The target was a MoaD/ThiS family protein from Legionella, or possibly one domain of it. Its binding site combined exposed strands with neighbouring loops and helical residues.

Target sequence: MFFIQLSLPGSLEIYNGNYEVNSNELWTELLKCLIGSDYDILFNNDGKPKPFIAIYLNKSKVLDLKGLHCHDKDSLLIISATSGG

Starting design, a 94-residue helical minibinder: MSLRDVRRLYRRVVRRVQRLVRDPSLRLSRRILRFLRSVAARIGRVAAAGSAPTALDQAEIELHLDVAEEMIEAIERGDKDVLREMMREYDRLN

A model of the two together, with the target as the first chain:
Amino acid sequence: MFFIQLSLPGSLEIYNGNYEVNSNELWTELLKCLIGSDYDILFNNDGKPKPFIAIYLNKSKVLDLKGLHCHDKDSLLIISATSGG
Amino acid sequence: MSLRDVRRLYRRVVRRVQRLVRDPSLRLSRRILRFLRSVAARIGRVAAAGSAPTALDQAEIELHLDVAEEMIEAIERGDKDVLREMMREYDRLN
Repeated sequence: MFFIQLSLPGSLEIYNGNYEVNSNELWTELLKCLIGSDYDILFNNDGKPKPFIAIYLNKSKVLDLKGLHCHDKDSLLIISATSGG
Repeated sequence: MSLRDVRRLYRRVVRRVQRLVRDPSLRLSRRILRFLRSVAARIGRVAAAGSAPTALDQAEIELHLDVAEEMIEAIERGDKDVLREMMREYDRLN
């Protein structure tokens, strides 16, 4: 039983919170499950972030989520470069 | 990063943006210019604060700088396809 924390930018903040995850899932598959079609706002199909997006996993910047598994107490922060929202 | 570091960064970014705006050969669109000016404005707001930038402030500044640099490089090499894609994704976020 894992808990992860999710923080998403702008209008996607509706998805912010702690989530119980029962298995060691890929971050890309977990996000598709949690935020549905809004996933395409942030990422292309292979897990690379779209322009204007940065990803921080446990306070460390990562270039993409491809191949990364979630672990207990992981904290994912995604921010966007907008002109003021 | 310290408040002094942010102020130094702000001055550098403002100068770079001003040089781009002054260069008529680049023929920058209003949307591109607005974004580049917004990078300077965001850094300027943190620089004007009376306290050290938060970790979130630093992450946002770094992201805006990374995007601005990518955009400037695309401008300088004339890569209109990259610029068009970047502005399309920017519009989706706003």

Every structure and outcome described here was computed, and none was tested by experiment. Initially, the binder's third and fourth helices made most of the contacts, covering the target's Phe52 and its stretch from Ile79 to Ser83. All substitutions were in the binder, and each step was compared with the parent sequence, the best design up to that point.

## Step 1: positions 35, 42 and 89

Phe35→Lys, Arg42→Val and Glu89→Pro came together. Phe35 had rested on target Phe52, Arg42 had hydrogen-bonded to the target's Thr82 backbone, and Glu89 had formed a salt bridge with target Lys50. The variant ranked lower and could not be placed reliably. Lost contacts or a helix disrupted by proline could have been responsible.

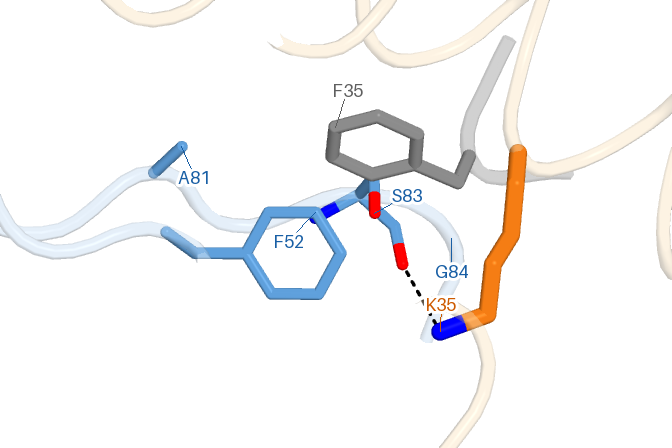
Phe35→Lys near target Phe52 and Ser83, with the old side chain gray, the new one orange and target residues blue. These views use one predicted model apiece and draw its polar contacts as dashes; only those that persist from model to model count as bonds in the text.

## Step 2: position 89

Glu89→Asp shortened the acid that lay against the target's Lys50 and Pro51. Predicted binding was improved, and the substitution was kept. Aspartate preserved the salt bridge and touched target Phe52, while binder Arg92 and Leu93 reached target Ile41. The shorter side chain may have let the fourth helix settle closer.

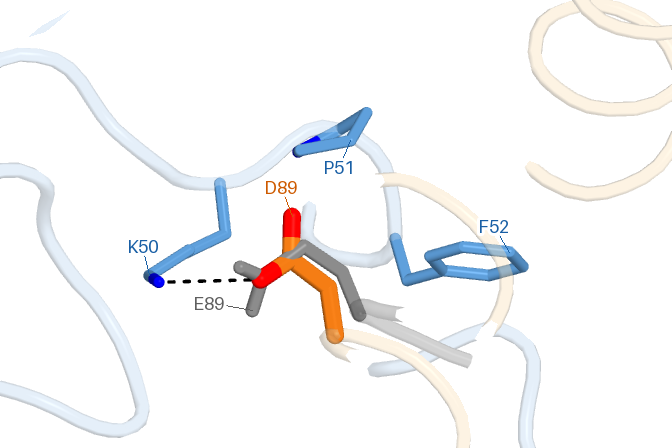
Glu89→Asp with target Lys50, Pro51 and Phe52.

## Step 3: positions 34, 60 and 86

This step combined Arg34→His, Glu60→Asp and Met86→Val. Arg34 had no lasting target contact, Glu60 grazed target Ile79, and Met86 leaned on target Phe52. The set was computed to be unfavorable, leaving the binding mode uncertain. Valine may have been too short to replace methionine, though it was not tested alone.

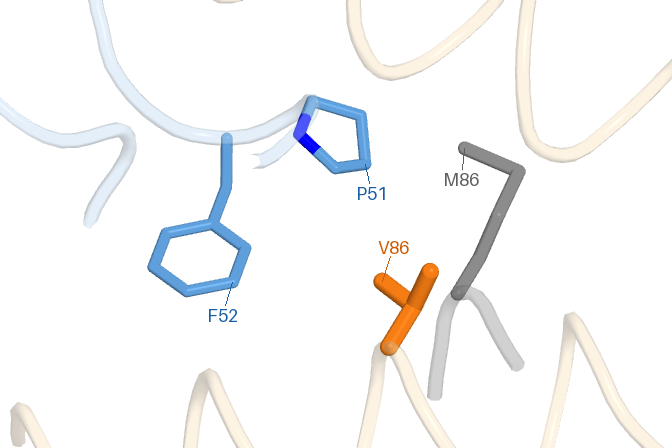
Met86→Val with target Pro51 and Phe52.

## Step 4: position 94

Asn94→Gln lengthened the binder's last residue, which sat against target Thr82. The variant ranked higher and became the parent sequence. Glutamine only brushed the target's Ser11, Thr82 and Ser83, but its longer reach perhaps suited these hydroxyl-bearing residues.

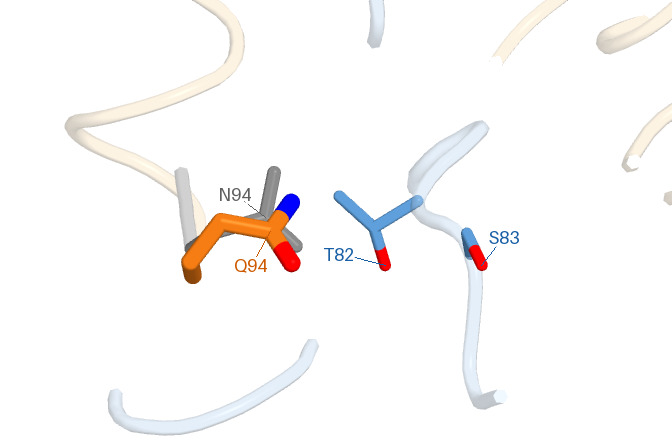
Asn94→Gln with target Thr82 and Ser83.

## Step 5: positions 10 and 38

Tyr10→Ala was paired with Ser38→Arg. Tyr10 made no consistent target contact, and Ser38 just reached target Ser83. The modelled interface deteriorated. Arg38 hydrogen-bonded to the target's Gly84 backbone and lay along its Gly85, while binder Arg42 lost its bond to target Thr82. Contacts with a probably flexible tail may have been a poor exchange.

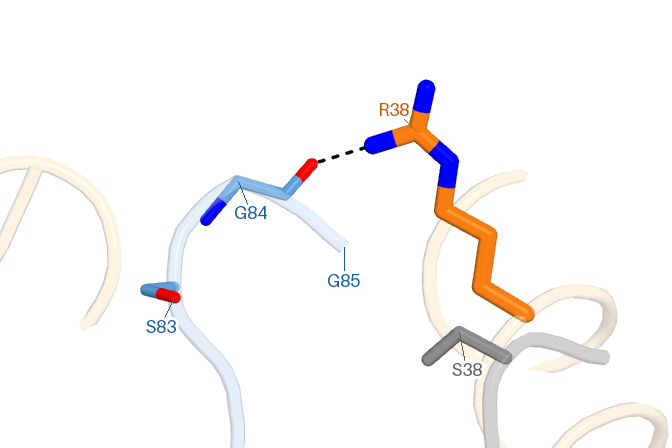
Ser38→Arg with target Ser83, Gly84 and Gly85.

## Step 6: positions 23 and 58

Asp23→Ala and Gln58→Arg replaced a loop residue and a third-helix residue, both clear of the target. Predicted binding improved, and both were carried forward. Neither new residue engaged the target, suggesting an indirect effect. Binder Tyr10 gained target Phe52 as Phe35 and Asp89 left it, binder Met86 reached target Pro51, and binder Arg42 lost its hydrogen bond.

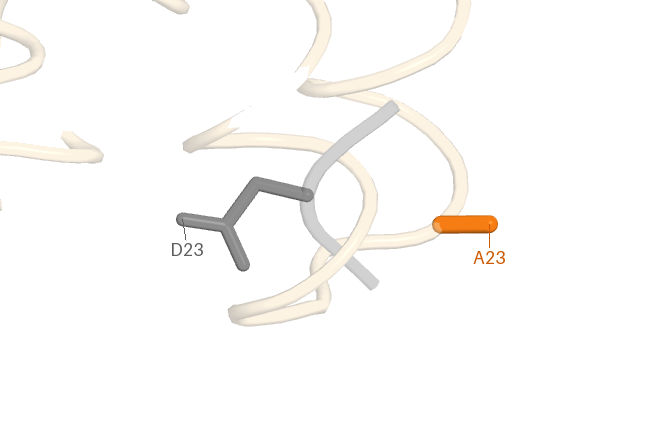
Asp23→Ala, with the old binder laid onto the new pose and no target residue close enough to draw.

## Step 7: position 44

Gly44→Ala added a methyl group in the second helix, away from the interface. It ranked lower. Alanine usually stabilizes helices and made no target contact here, so the contacts left this result unexplained.

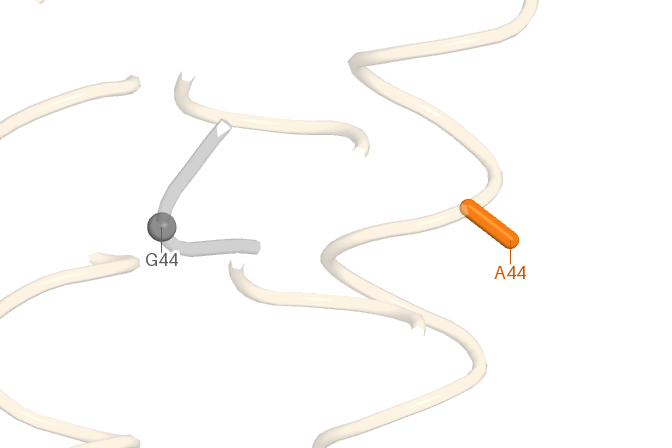
Gly44→Ala, with the old binder overlaid on the new pose and no target residue near enough to show.

## Step 8: position 7

Arg7→Gln removed a first-helix charge that skimmed target Gly85. The substitution was computed to be unfavorable. Glutamine made no stable contact. Binder Phe35 and Leu93 took over from Tyr10 on target Phe52, and binder Met86 left target Pro51, hinting at a shifted pose.

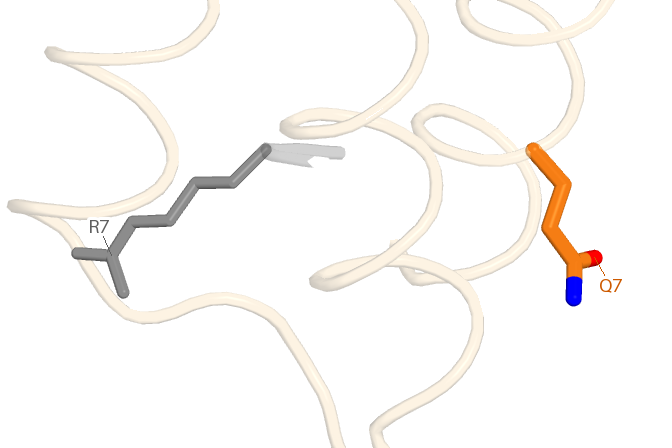
Arg7→Gln, with the old binder superposed on the new pose and no target residue in range.

## Step 9: position 55

Ala55→Glu put an acid at a third-helix position that did not engage the target. Predicted binding was reduced. Glutamate also stayed clear, while binder Tyr10 and Met86 lost the same contacts as in step 8. Any effect was probably indirect.

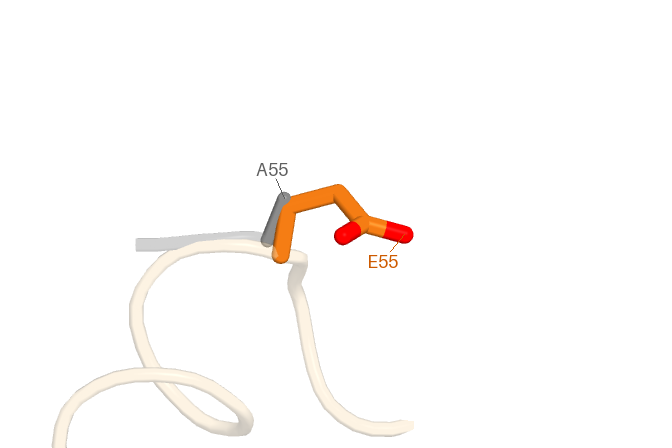
Ala55→Glu, with no target residue close enough to draw.

## Step 10: positions 1, 7 and 18

Met1→Pro, Arg7→Gln and Gln18→Arg were made together. Of the old residues, only Arg7 approached the target, at Gly85. Predicted binding was essentially unchanged, so the parent sequence stayed. Gln7 now lay on target Ser83, and binder Glu60 on target Ile79. The accompanying substitutions apparently offset the cost seen in step 8.

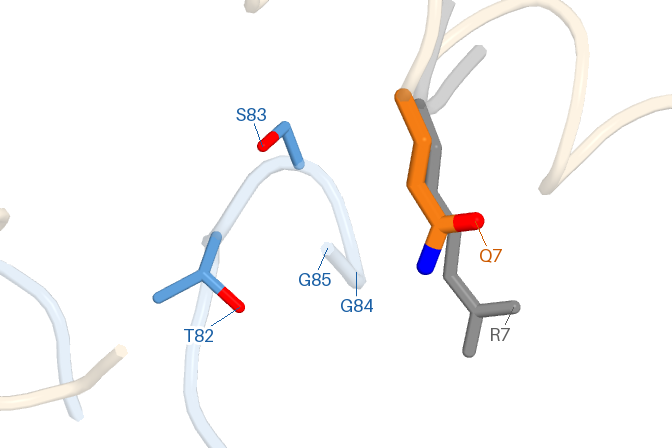
Arg7→Gln with the target's Thr82 through Gly85.

## Step 11: position 64

His64→Tyr enlarged the ring resting on target Ala81. The variant ranked lower, although tyrosine held that contact and added a hydrogen bond to the target's Thr82 backbone. The bigger ring may have nudged the binder, whose Tyr10 and Met86 lost contacts.

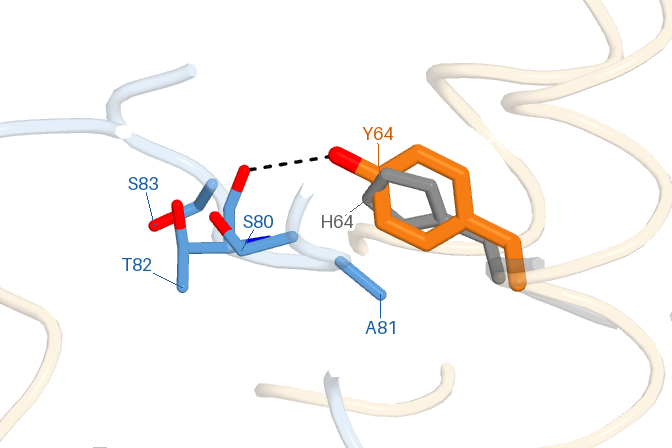
His64→Tyr with the target's Ser80 through Ser83.

## Step 12: positions 56, 59, 85 and 90

The substitutions were Leu56→Val, Ala59→Phe, Glu85→Thr and Tyr90→Val. Leu56 had grazed the target's Leu77 and Ile79, Ala59 had met its Tyr56, and Tyr90 had covered its Phe52 and Thr82; Glu85 had no regular partner. The modelled interface deteriorated sharply, and no dependable pose emerged. Crowding at position 59 and a cavity at 90 were both plausible causes.

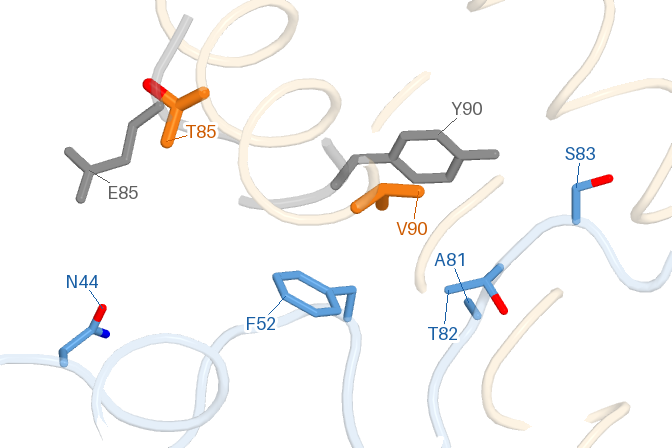
Tyr90→Val and Glu85→Thr with target residues including Asn44, Phe52 and Thr82.

## Step 13: positions 63, 66, 67 and 70

Leu63→Met, Asp66→Ser, Val67→Ile and Glu70→Asp all fell in the third helix. Leu63 had nestled among the target's Phe52, Ile53, Ala54, Ile79, Ser80 and Ala81. Asp66 had paired with target Lys61, Val67 had touched target Phe52, and Glu70 had brushed target Pro51. The variant ranked far lower, with no trustworthy placement. Reshaping the hydrophobic core of the interface while removing a salt bridge was probably too much.

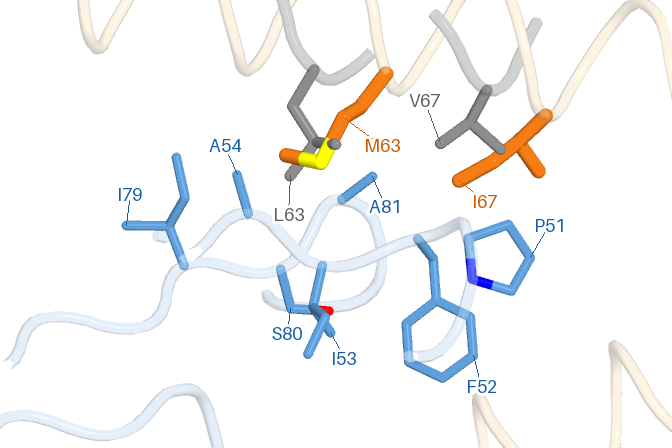
Leu63→Met and Val67→Ile with target residues including Phe52, Ala54 and Ile79.

## Step 14: positions 46 and 82

Val46→Ile and Val82→Glu altered binder residues outside the interface. The pair was computed to be strongly unfavorable. Neither reached the target, but binder Leu93 lost target Thr82 and binder Tyr10 lost target Phe52. A charge replacing valine may have disturbed the binder's own packing.

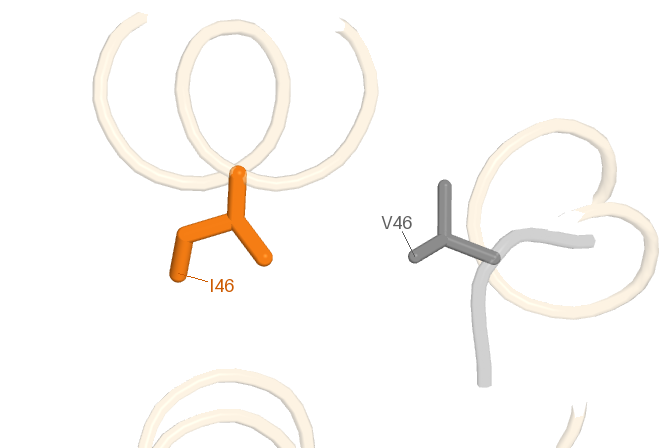
Val46→Ile, with the old binder laid onto the new pose and no target residue nearby to draw.

## Step 15: position 63

Leu63→Tyr changed only the leucine seated between the target's Phe52 and Ile79. Predicted binding was greatly reduced, and the model found no convincing arrangement. The shallow, largely nonpolar patch probably could not accommodate a long, rigid ring with a hydroxyl.

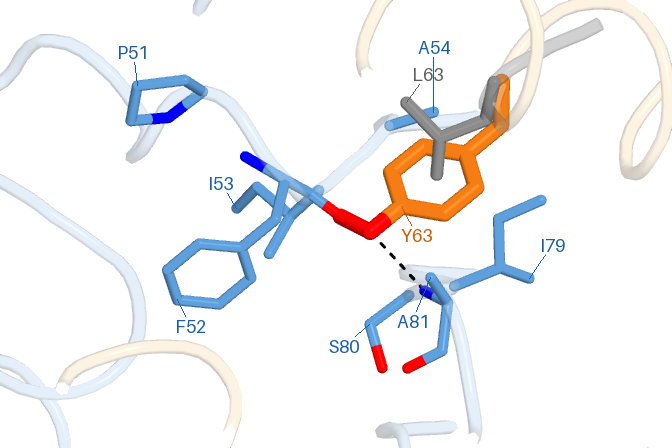
Leu63→Tyr with target residues including Phe52, Ile53, Ile79 and Ala81.

## Step 16: positions 90 and 93

Tyr90→Trp and Leu93→Phe enlarged fourth-helix residues. Tyr90 had contacted the target's Phe52 and Thr82, and Leu93 its Ile41, Ile53 and Thr82. The variant ranked lower. Trp90 spread to the target's Ala81 and Ser83, and Phe93 to its Pro9, Leu42 and Ser80. The extra bulk may have bought wider coverage at the expense of fit.

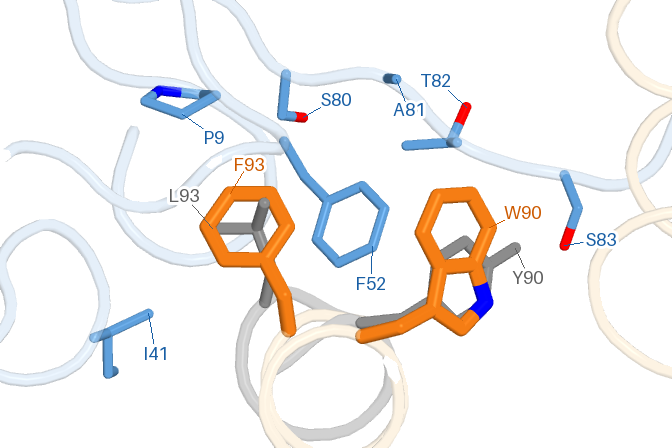
Leu93→Phe and Tyr90→Trp with target residues including Pro9, Ile41, Phe52 and Thr82.

## Step 17: position 94

Gln94→Asn restored the original terminal residue, replacing a glutamine that by now hydrogen-bonded to target Ser83. The modelled interface deteriorated markedly. Asparagine rested on target Thr82 without that bond, consistent with step 4 and a preference for the longer amide.

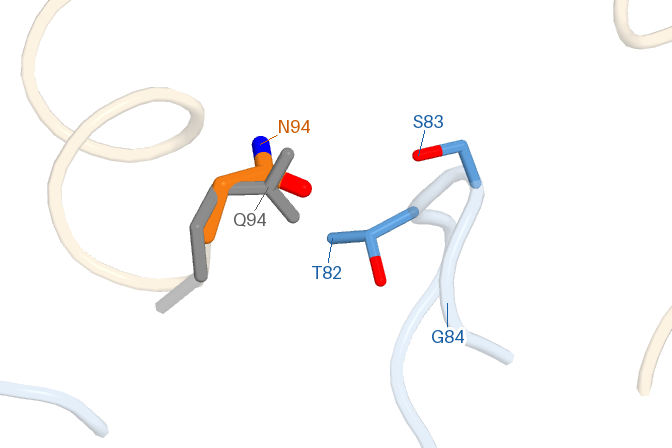
Gln94→Asn with target Thr82, Ser83 and Gly84.

## Step 18: positions 1, 7, 47 and 70

Met1→Pro and Arg7→Gln returned alongside Ala47→Leu and Glu70→Val. Arg7 had skimmed target Gly85 and Glu70 target Pro51, while the others stood clear. The combination was computed to be favorable and became the parent sequence. Only Gln7 touched the target, lightly, from Ser83 to Gly85. Comparison with step 10 suggested a role for Leu47 or Val70, perhaps through packing within the binder, but neither was isolated.

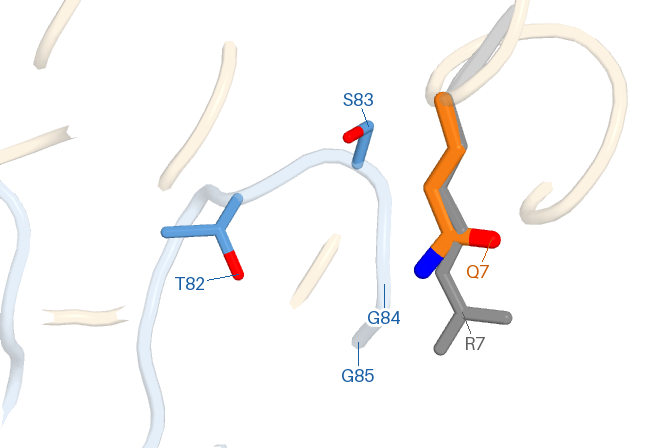
Arg7→Gln beside target Thr82, Ser83, Gly84 and Gly85.

## Step 19: positions 10, 46 and 53

Tyr10→Ala, Val46→Ile and Pro53→Met were combined. Tyr10 had been lightly touching the target's Phe52 and Ala81, and the others had no steady partner. Predicted binding was improved, and all were retained. None of the new residues contacted the target, but binder Met71 and Asp89 closed onto target Phe52, possibly helped by removal of the tyrosine. Ala10 and Ile46 had each appeared in a lower-ranked variant, so their partners or background evidently mattered.

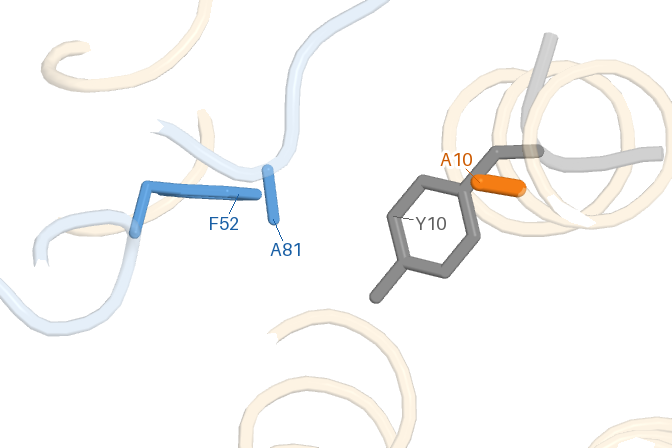
Tyr10→Ala with target Phe52 and Ala81.

## The resulting design

The best design carried the substitutions from steps 2, 4, 6, 18 and 19. It ranked far higher than the start, with a confidently predicted interface.

Final sequence: PSLRDVQRLARRVVRRVQRLVRAPSLRLSRRILRFLRSVAARIGRILAAGSAMTALDRAEIELHLDVAEVMIEAIERGDKDVLREMMRDYDRLQ

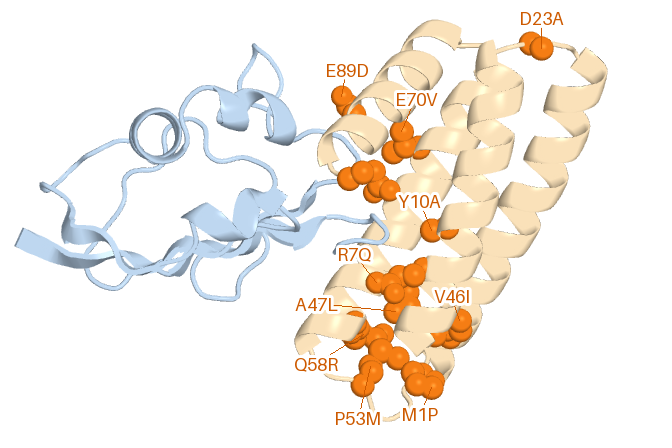
The whole final complex, with the target pale blue, the binder pale orange and side chains that differ from the start as orange spheres.

The predictions favored a snug hydrophobic surround for target Phe52, supplied by binder Leu63, Val67, Met71, Met86, Tyr90 and Leu93. Leu63 also spanned the adjacent target strands, and Leu93 reached target Ile41. Small Ala59 faced target Tyr56, and histidine was preferred to tyrosine at position 64, over target Ala81.

At the rim, the models favored acids opposite the target's lysines: Asp66 for Lys61, and Glu85 and Asp89 for Lys50, with aspartate outranking glutamate at 89. Binder Arg92 bonded to the target's Asp40 backbone, and glutamine was preferred to asparagine at 94, near target Ser83.

The predictions argued against larger aromatics at binder positions 63 and 64, or at 90 and 93 together, and less conclusively against a charge at 82. Added contacts alone did not ensure a higher rank, and several gains came from substitutions away from the target, whose predicted value had to be judged in combination.